Substitutions in an antibody Fv designed against a bacterial GST N-terminal domain-containing protein

The starting design is a 223-residue antibody Fv, modelled against a patch of helix, strand and loop on a bacterial GST N-terminal domain-containing protein. Every structure and binding outcome described here comes from computation, with no experimental measurement behind it.

Target sequence: MSMLTLYVKTGCPYCAKVLAAVEELGLTIEEKNIADDAVAEELISLGGKRQVPYLVDSERSVAMYESDDIVDYLREHYGTNPMETEGETKPAHNGEEL

Starting design: VH: QVQLQESGPGLVKPSETLSLTCTVSGFSSSLFVGHWVRQAPGKGLEWLGVIIPGILTVYNTPFTSRLTISVDTSKNQFSLKLSSVTAADTAVYYCARRDEAFNDHWGQGTLVTVSS VL: EIVLTQSPDFQSVTPKEKVTITCRASQSVRSSLHWYQQKPDQSPKLLIKFASELLSGIPSRFSGSGSGTDFTLTINSLEAEDAATYYCQQELNFRWTFGQGTKLEIK

In silico complex, binder last:
């Protein structure tokens, strides 16, 4: 069941960051664009803010703003390699993909 | 002027199913976010669950085996069924809705007593 | 499972005094923390959403602050009609959790 929805705006670089992670993970996601006023109203009803990207995972009943949190969530729950490593993790790159 | 009104039996026998309906009148949008909350006499507020038709339904963990929330969008109604009730389920039951401005609206509440 | 702990449970307060109620979450809820007022025999009424945003029609003596795990509701000059029970409520992932409540009474 594909129960992932991402609220986006055309040209949003933070949305593009999440969509790149979705493609890398081989996931199916429904994109809803807030250029449509009805979609923007839906976004506010769900999350309370006119802000993108916003992820809804209906299967896990999870939703969140913030592109970095969304990417981390997708990698943790849909990645082929679990994020649990006992030793070491590579440091995140400085500068974030803003 | 959004108005919510709970309706259903005020008295339910132990082991039976508590069933309530919330009727939403006034200015409904196409998206519906409906919650159920209860309050035992003299106690705090306890969330039961939420329904967002076509998107998801979430139940509070202690109730997942006994609770069903459903919606009839053609009647602007959503409903609560709680099976296998005991005296611990005696409470005032509220329905509530989130709107497109992230305001909420609550029903007046209805007391349901579980007693033989 | 997120737990909200309010402090104090009960407070008897003189009119015009400042009242502070705290709410602590067992894990971060970021800014998704709301405050409700409930008077006897009434439905809860939303006062503040997202920690600090007053709803329309709420007197300016009410204010909220905080993020993450520590939140505060302040009533700067208590009025008699503010006698009520106050609840914090989190709304992460569509789930609601209420704190245990803080009852304010007038001396």
């Amino acid at each position: 069941m594909s129960m992932l929805t991402l609220y986006v705006k055309t040209g949003c670089p933070y949305c593009a960051k999440v969509l790149a992670a979705v493609e890398e993970l081989g996931l199916t996601i429904e994109e809803k664009n807030i250029a449509d006023d009805a979609v923007a109203e839906e976004l506010i009803s769900l999350g309370g803010k006119r802000q993108v990207p916003y992820l809804v995972d209906s299967e896990r009943s999870v939703a969140m703003y913030e592109s970095d949190d969304i990417v981390d969530y997708l990698r943790e729950h849909y990645g082929t390699n679990p994020m649990e490593t006992e030793g070491e993790t590579k440091p995140a790159h400085n500068g974030e993909e803003l | 002027q959004v108005q919510l009104q709970e309706s259903g039996p005020g008295l339910v026998k132990p082991s039976e199913t508590l069933s309530l309906t919330c009727t939403v009148s006034g200015f409904s949008s196409s998206l519906f976010v409906g919650h159920w909350v209860r309050q035992a006499p003299g106690k705090g507020l306890e969330w039961l669950g939420v329904i967002i038709p076509g998107i998801l339904t979430v139940y509070n963990t202690p109730f997942t085996s006994r609770l069903t929330i459903s919606v009839d969008t053609s009647k602007n109604q959503f409903s609560l069924k709680l099976s296998s009730v005991t005296a611990a389920d005696t409470a005032v039951y509220y329905c509530a809705r989130r709107d497109e401005a992230f305001n909420d609206h609550w029903g007046q509440g209805t007391l349901v007593t579980v007693s033989s | 499972e997120i737990v909200l702990t309010q402090s104090p449970d009960f407070q008897s307060v003189t009119p015009k005094e400042k009242v502070t109620i705290t709410c602590r979450a067992s894990q971060s809820v970021r800014s998704s923390l709301h405050w409700y007022q409930q008077k006897p025999d009434q439905s809860p009424k939303l006062l503040i959403k997202f920690a600090s945003e007053l709803l329309s029609g709420i007197p300016s003596r009410f204010s909220g602050s905080g993020s993450g795990t520590d939140f505060t509701l302040t009533i700067n000059s208590l009025e008699a009609e503010d006698a009520a029970t106050y609840y914090c409520q989190q709304e992460l992932n569509f789930r609601w959790t209420f704190g245990q409540g803080t009852k304010l009474e007038i001396k």

Numbering is sequential along each chain, and binder residues are marked VH or VL. VH L31 lies against target helix residues E42, S45 and L46, while VH I52, VH I55 and VL F94 also gather around target L46. VH E100 touches target E41, and VH F102 and VL F50 cover the end of the helix near target G48. VL N93 hydrogen bonds to a target strand at A63, and VL R30 forms a salt bridge with target D69. Each variant is built on and compared with the current lead, initially this design.

1. The substitution is F to M at position 94 of VL, in CDR-L3, where the ring rests against target L46, V56 and A63. Given this change, the binder will likely bind the target far worse. The variant has no reliable modelled pose, so its contacts are unknown. A flexible methionine may fill this hydrophobic patch less well than a flat, rigid ring.

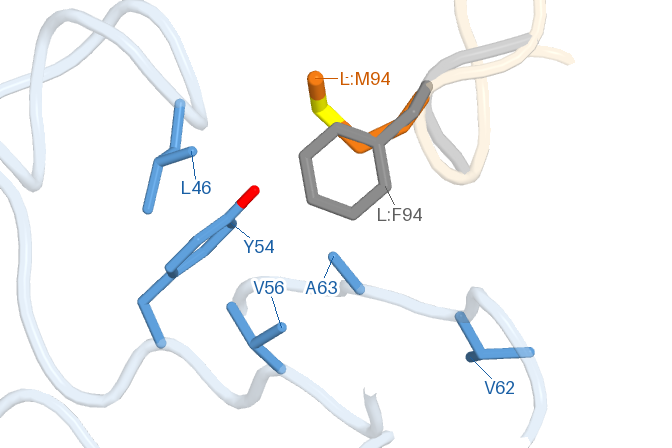
F to M at VL position 94 is overlaid on the lead's pose, with the old side chain gray, the new one orange and target L46, V56 and A63 among the residues in blue. Only one of the repeated predictions is pictured each time, with dashes for its possible hydrogen bonds; the text counts only contacts that most of the models share.

2. This variant combines F to M at position 102 of VH (CDR-H3) with N to Q at position 93 of VL (CDR-L3). The phenylalanine covers target G47 and G48; the asparagine touches target V62 and hydrogen bonds to the target A63 backbone. On evaluation, the pair greatly hurts predicted binding. No dependable pose emerges. Losing the ring or lengthening the amide could be responsible, and this variant cannot separate them.

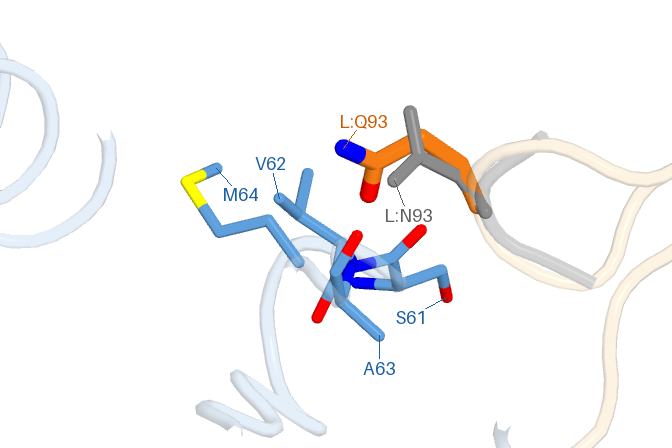
N to Q at VL position 93 is overlaid on the lead's pose beside target S61 to M64.

3. VL N93, the hydrogen bond partner of target A63, changes alone: N to H at position 93. In predicted binding, the current lead has a large advantage over this variant. The complex cannot be placed with confidence. Histidine can also form hydrogen bonds, but its bulkier ring may not reproduce the geometry of the short amide.

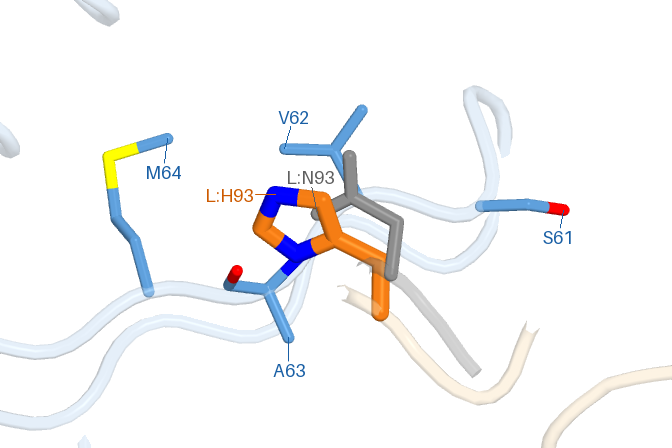
N to H at VL position 93 is overlaid on the lead's pose beside target S61 to M64.

4. F to S at position 94 of VL puts a small polar residue in place of the ring contacting target L46, V56 and A63. The net result is much poorer predicted binding. The pose is uncertain, but serine presumably leaves most of this nonpolar surface uncovered.

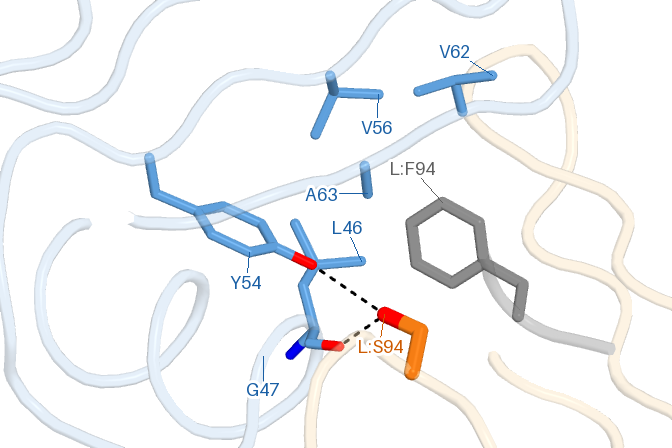
F to S at VL position 94 is shown with target L46, V56 and A63.

5. I to N at position 55 of VH alters a CDR-H2 residue that touches target L46 and makes a backbone hydrogen bond to target S58. Compared with the current lead, it produces looser predicted binding. No trustworthy pose is obtained. A polar amide is probably a poorer neighbour for the target's leucine than a hydrocarbon side chain is.

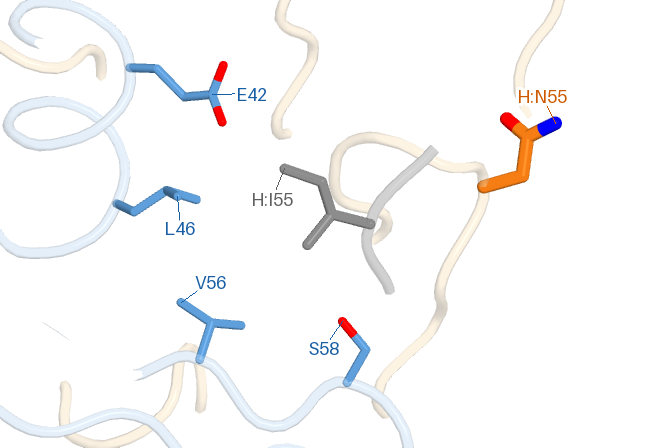
I to N at VH position 55 is overlaid on the lead's pose near target L46 and S58.

6. F to W at position 94 of VL enlarges the aromatic group facing target L46, V56 and A63. With tryptophan here, the binder is expected to bind far worse. Its placement is unresolved. Aromatic character alone appears insufficient, and the larger indole may not fit the space available.

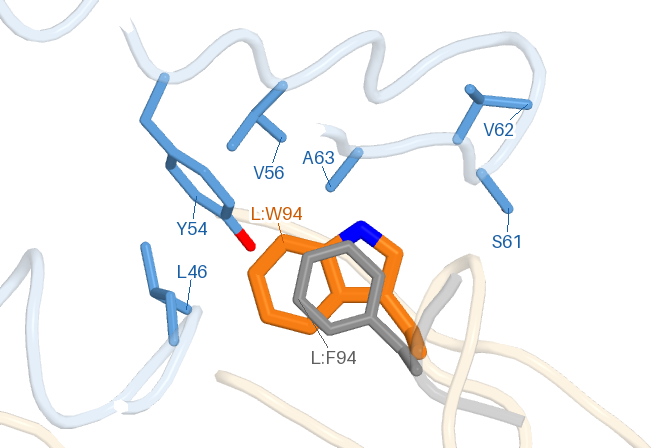
F to W at VL position 94 is overlaid on the lead's pose near target L46, V56 and A63.

7. I to L at position 52 of VH moves the branch point of a CDR-H2 side chain that leans on target L46. When binding is computed, the substitution hurts it severely. There is no reliable pose to inspect. Because the two residues are similarly hydrophobic isomers, the loss suggests that shape matters, either against the target or within the loop.

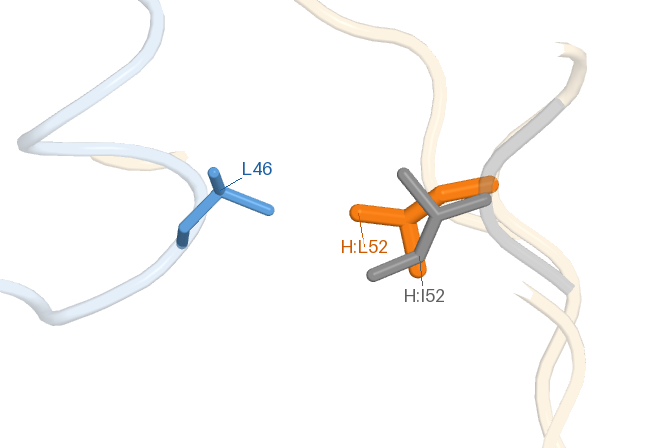
I to L at VH position 52 is overlaid on the lead's pose next to target L46.

8. F to L at position 102 of VH replaces the ring lying over target G47 and G48. The predicted comparison strongly favors the current lead, and the variant's contacts cannot be assigned. Glycines leave their backbone exposed, and a flat ring probably covers it better than leucine, or the methionine of variant 2, can.

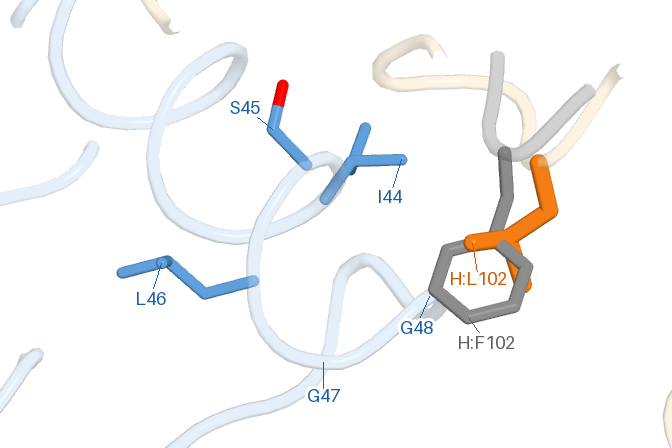
F to L at VH position 102 is overlaid on the lead's pose along target I44 to G48.

9. F to I at position 94 of VL offers a branched aliphatic group where the ring meets target L46, V56 and A63. The outcome is far poorer predicted binding, again without a settled pose. With methionine, serine, tryptophan and isoleucine all disfavored, the site seems to require the particular size and shape of phenylalanine. The starting design remains the current lead.

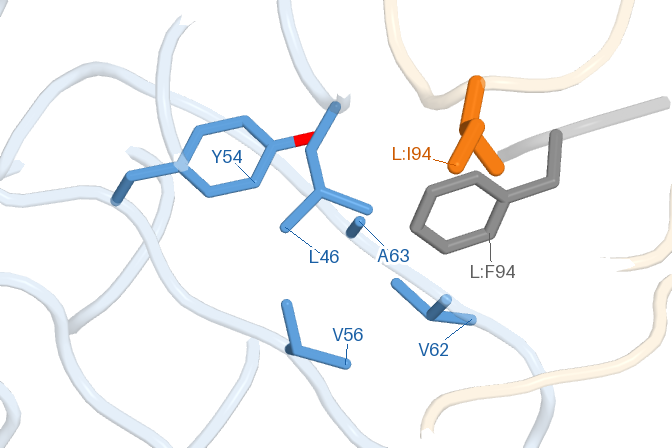
F to I at VL position 94 is shown with target L46, V56 and A63.

10. Two VH substitutions come together: L to F at position 31 (CDR-H1) and E to K at position 100 (CDR-H3). The leucine contacts target E42, S45 and L46, and the glutamate sits against target E41. Relative to the current lead, the pair produces much tighter predicted binding, and both are carried forward. VH F31 keeps the same partners, while VH K100 forms a salt bridge with target E41. VH F102 also gains contact with target S45, and VH I55 loses target L46. Replacing like-charge repulsion with attraction plausibly helps, as may a broader side chain on the helix, but neither contribution is isolated.

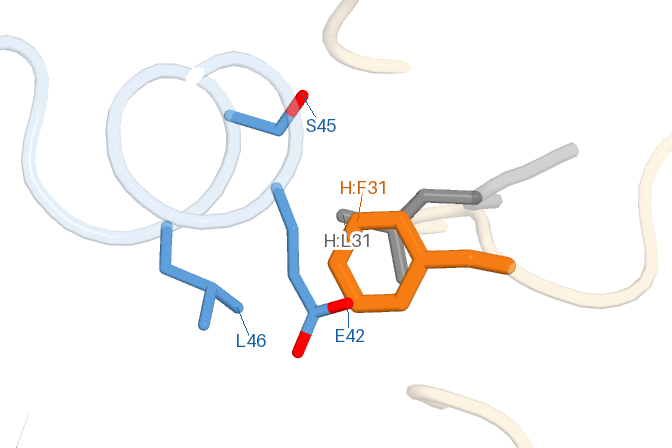
L to F at VH position 31 is shown with target E42, S45 and L46.

11. D to L at position 99 of VH (CDR-H3) accompanies F to S at position 50 of VL (CDR-L2). The aspartate makes a backbone hydrogen bond to target S45, and the phenylalanine rests on target G48. Given both, the binder will likely bind much worse. VH L99 touches target S45 without that bond, and VL S50 has no lasting target contact. VH K100 gains contact with target G47 and a backbone hydrogen bond with target S45, but loses its salt bridge. VH V33 loses target S45, while VH L56 settles against target S58. The contacts gained apparently cannot offset those lost, though either substitution could be the cause.

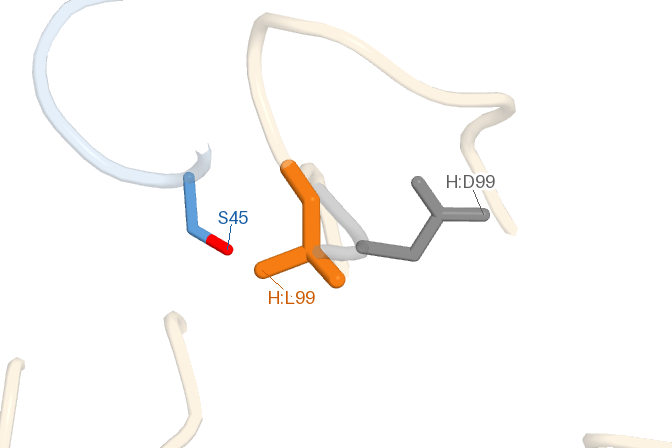
D to L at VH position 99 is shown with target S45.

12. L to M at position 56 of VH changes a CDR-H2 residue that only grazes target V56, S58 and S61. On evaluation, it helps predicted binding, and the variant becomes the current lead. VH M56 makes firm contact with target S61, although VL F94 loses target V56. The longer, unbranched side chain probably reaches a surface that leucine only approaches.

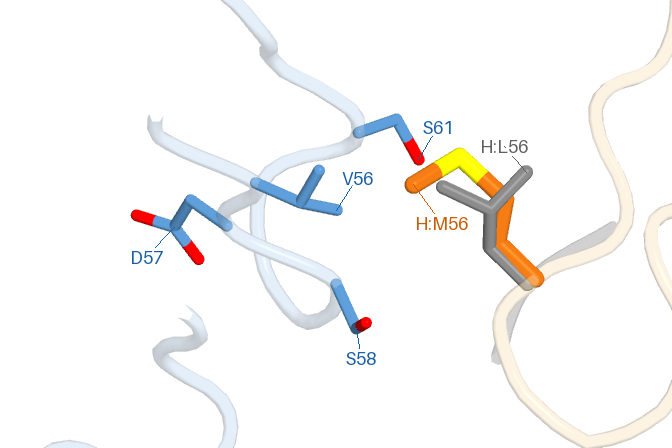
L to M at VH position 56 is shown with target V56, D57, S58 and S61.

13. F to H at position 50 of VL exchanges the ring on target G48 for a smaller, more polar one. Between variant and current lead, the predicted advantage lies heavily with the lead. Histidine still contacts target G48, so the contacts do not explain the loss. A need for a broad nonpolar face would fit both this result and the serine in variant 11.

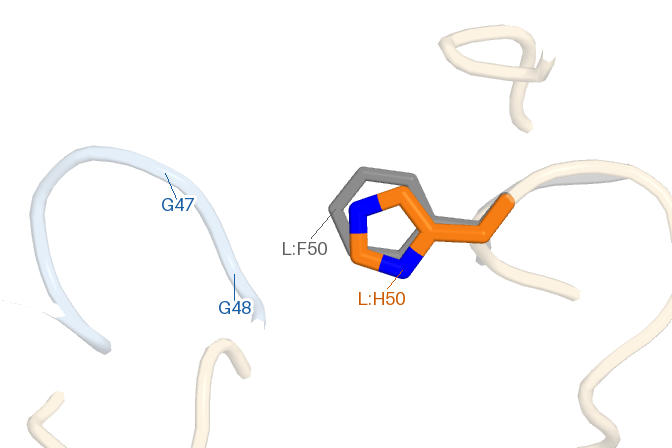
F to H at VL position 50 is shown with target G47 and G48.

14. R to K at position 30 of VL, in CDR-L1, keeps the positive charge of the residue that forms a salt bridge with target D69. Overall, predicted binding is essentially unaffected, and the current lead retains arginine. Lysine only brushes target D69, which suggests that this salt bridge adds little beyond having a positive charge nearby.

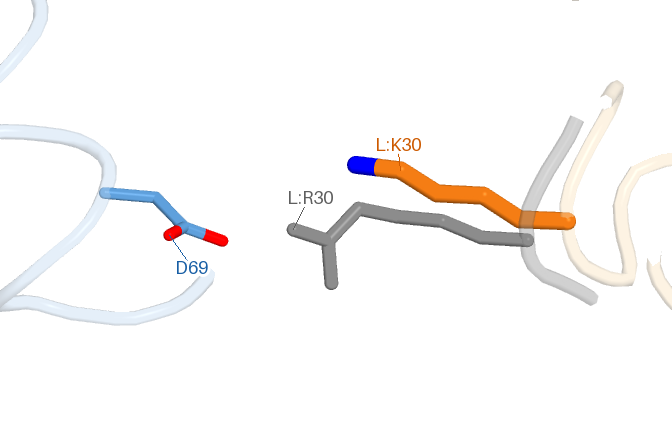
R to K at VL position 30 is shown with target D69.

15. N to H at position 93 and F to M at position 94 are now combined in VL. The asparagine touches target V62 and bonds to the target A63 backbone; the phenylalanine contacts target L46 and A63. Against the current lead, the pair produces far looser predicted binding. VL M94 keeps the ring's partners, but VL H93 touches target M64 instead and makes no hydrogen bond. VH F102 loses target I44 and S45, while VL F50 gains target K49. The lost bond may contribute, though each substitution was also strongly disfavored alone in the starting design.

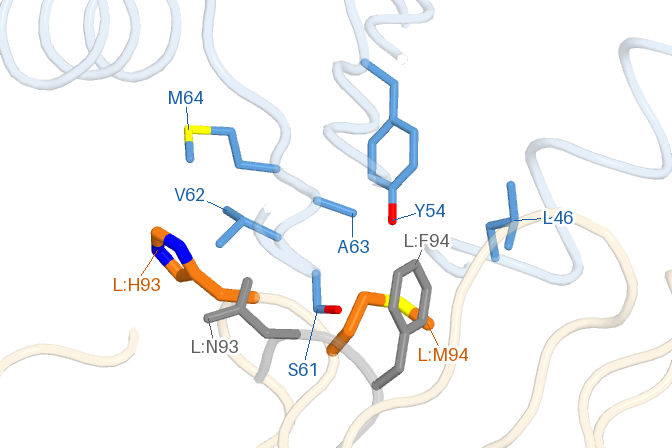
N to H at VL position 93 and F to M at VL position 94 are shown with target L46, V62, A63 and M64.

16. V to S at position 33 of VH makes a CDR-H1 residue touching target S45 smaller and polar. With this change, the binder is expected to bind far worse. Serine holds no stable target contact, and the pose shifts. VH F31 loses target S45, VH D99 loses its hydrogen bond to that residue, and VH F102 loses target I44. The valine probably helps seat the helix against the surrounding loops.

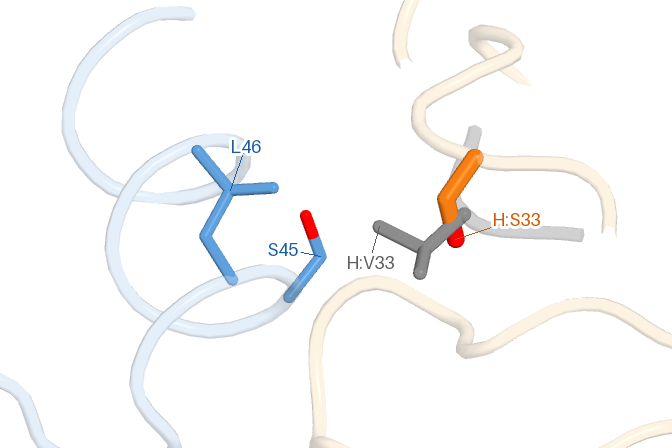
V to S at VH position 33 is shown with target S45 and L46.

17. N to V at position 103 of VH alters a CDR-H3 residue with no persistent target contact. When binding is computed, the substitution helps, and the variant becomes the current lead. Valine does not engage the target either, but VH R98 now touches target S45 and hydrogen bonds to its backbone. Meanwhile VH V33 loses target S45, and VH F102 loses target I44. The benefit is presumably indirect, with the beta-branched residue favoring a loop shape that brings the arginine into play.

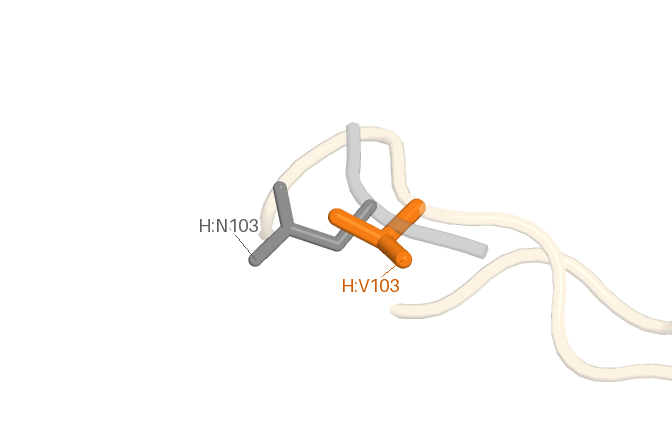
N to V at VH position 103 is shown, with no target residue near enough to draw.

18. D to S at position 99 of VH removes the charge from the residue making a backbone hydrogen bond to target S45. In predicted binding, the advantage goes to the current lead. Serine only skims target S45, VH R98 no longer presses against that residue, and VH F102 loses target G47. Since the bond also disappears with leucine in variant 11, the aspartate side chain may hold the loop's backbone in position.

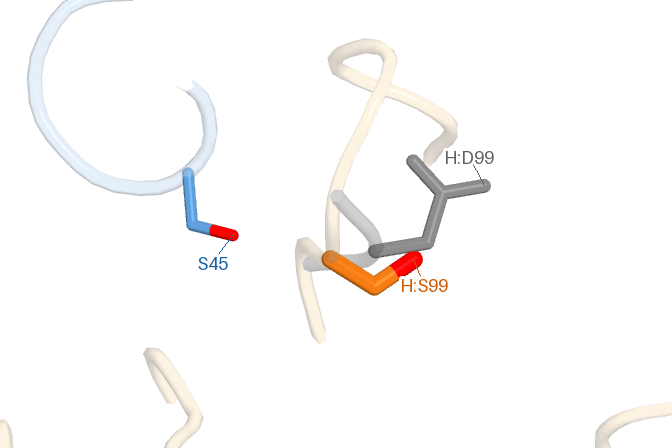
D to S at VH position 99 is shown near target S45, with the lead overlaid on the variant's pose.

The best design overall is variant 17, which carries four VH substitutions: L to F at position 31, L to M at position 56, E to K at position 100 and N to V at position 103. It is predicted to bind far better than the starting design, and its interface is modelled with confidence.

Final design: VH: QVQLQESGPGLVKPSETLSLTCTVSGFSSSFFVGHWVRQAPGKGLEWLGVIIPGIMTVYNTPFTSRLTISVDTSKNQFSLKLSSVTAADTAVYYCARRDKAFVDHWGQGTLVTVSS VL: EIVLTQSPDFQSVTPKEKVTITCRASQSVRSSLHWYQQKPDQSPKLLIKFASELLSGIPSRFSGSGSGTDFTLTINSLEAEDAATYYCQQELNFRWTFGQGTKLEIK

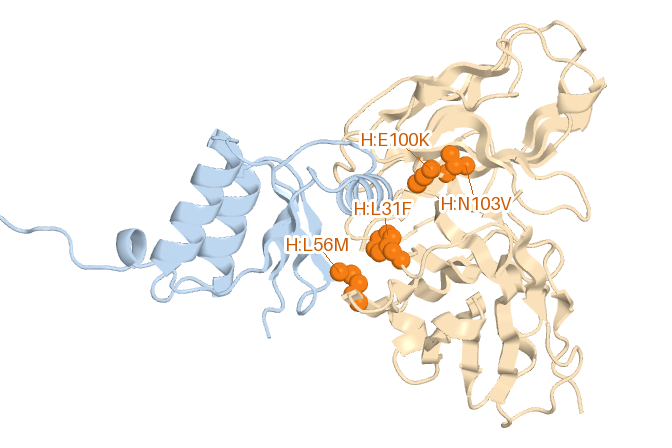
The final complex is shown with the target pale blue, the binder pale orange and side chains that differ from the start as orange spheres.

The predictions favor a binder that surrounds target S45 to G48 with closely fitting nonpolar side chains. They prefer phenylalanine at VL 94 against target L46 and A63, isoleucine at VH 52 against target L46, and phenylalanines at VH 102 and VL 50 over the glycine-rich end of the helix. Valine at VH 33 and isoleucine at VH 55 are preferred to the polar replacements tried. Phenylalanine at VH 31 and lysine at VH 100, opposite target E41, are favored as a pair, and methionine at VH 56 extends the interface to target S61.

For polar contacts, the predictions favor asparagine at VL 93, bonded to the target A63 backbone, and aspartate at VH 99, bonded to target S45. Valine at VH 103 appears to help VH R98 join in, while VL 30 accepts arginine or lysine. The predictions argue against replacing the rings at VL 50, VL 94 and VH 102, adding polarity around target L46, or assuming that a conservative substitution is safe at the centre of this interface.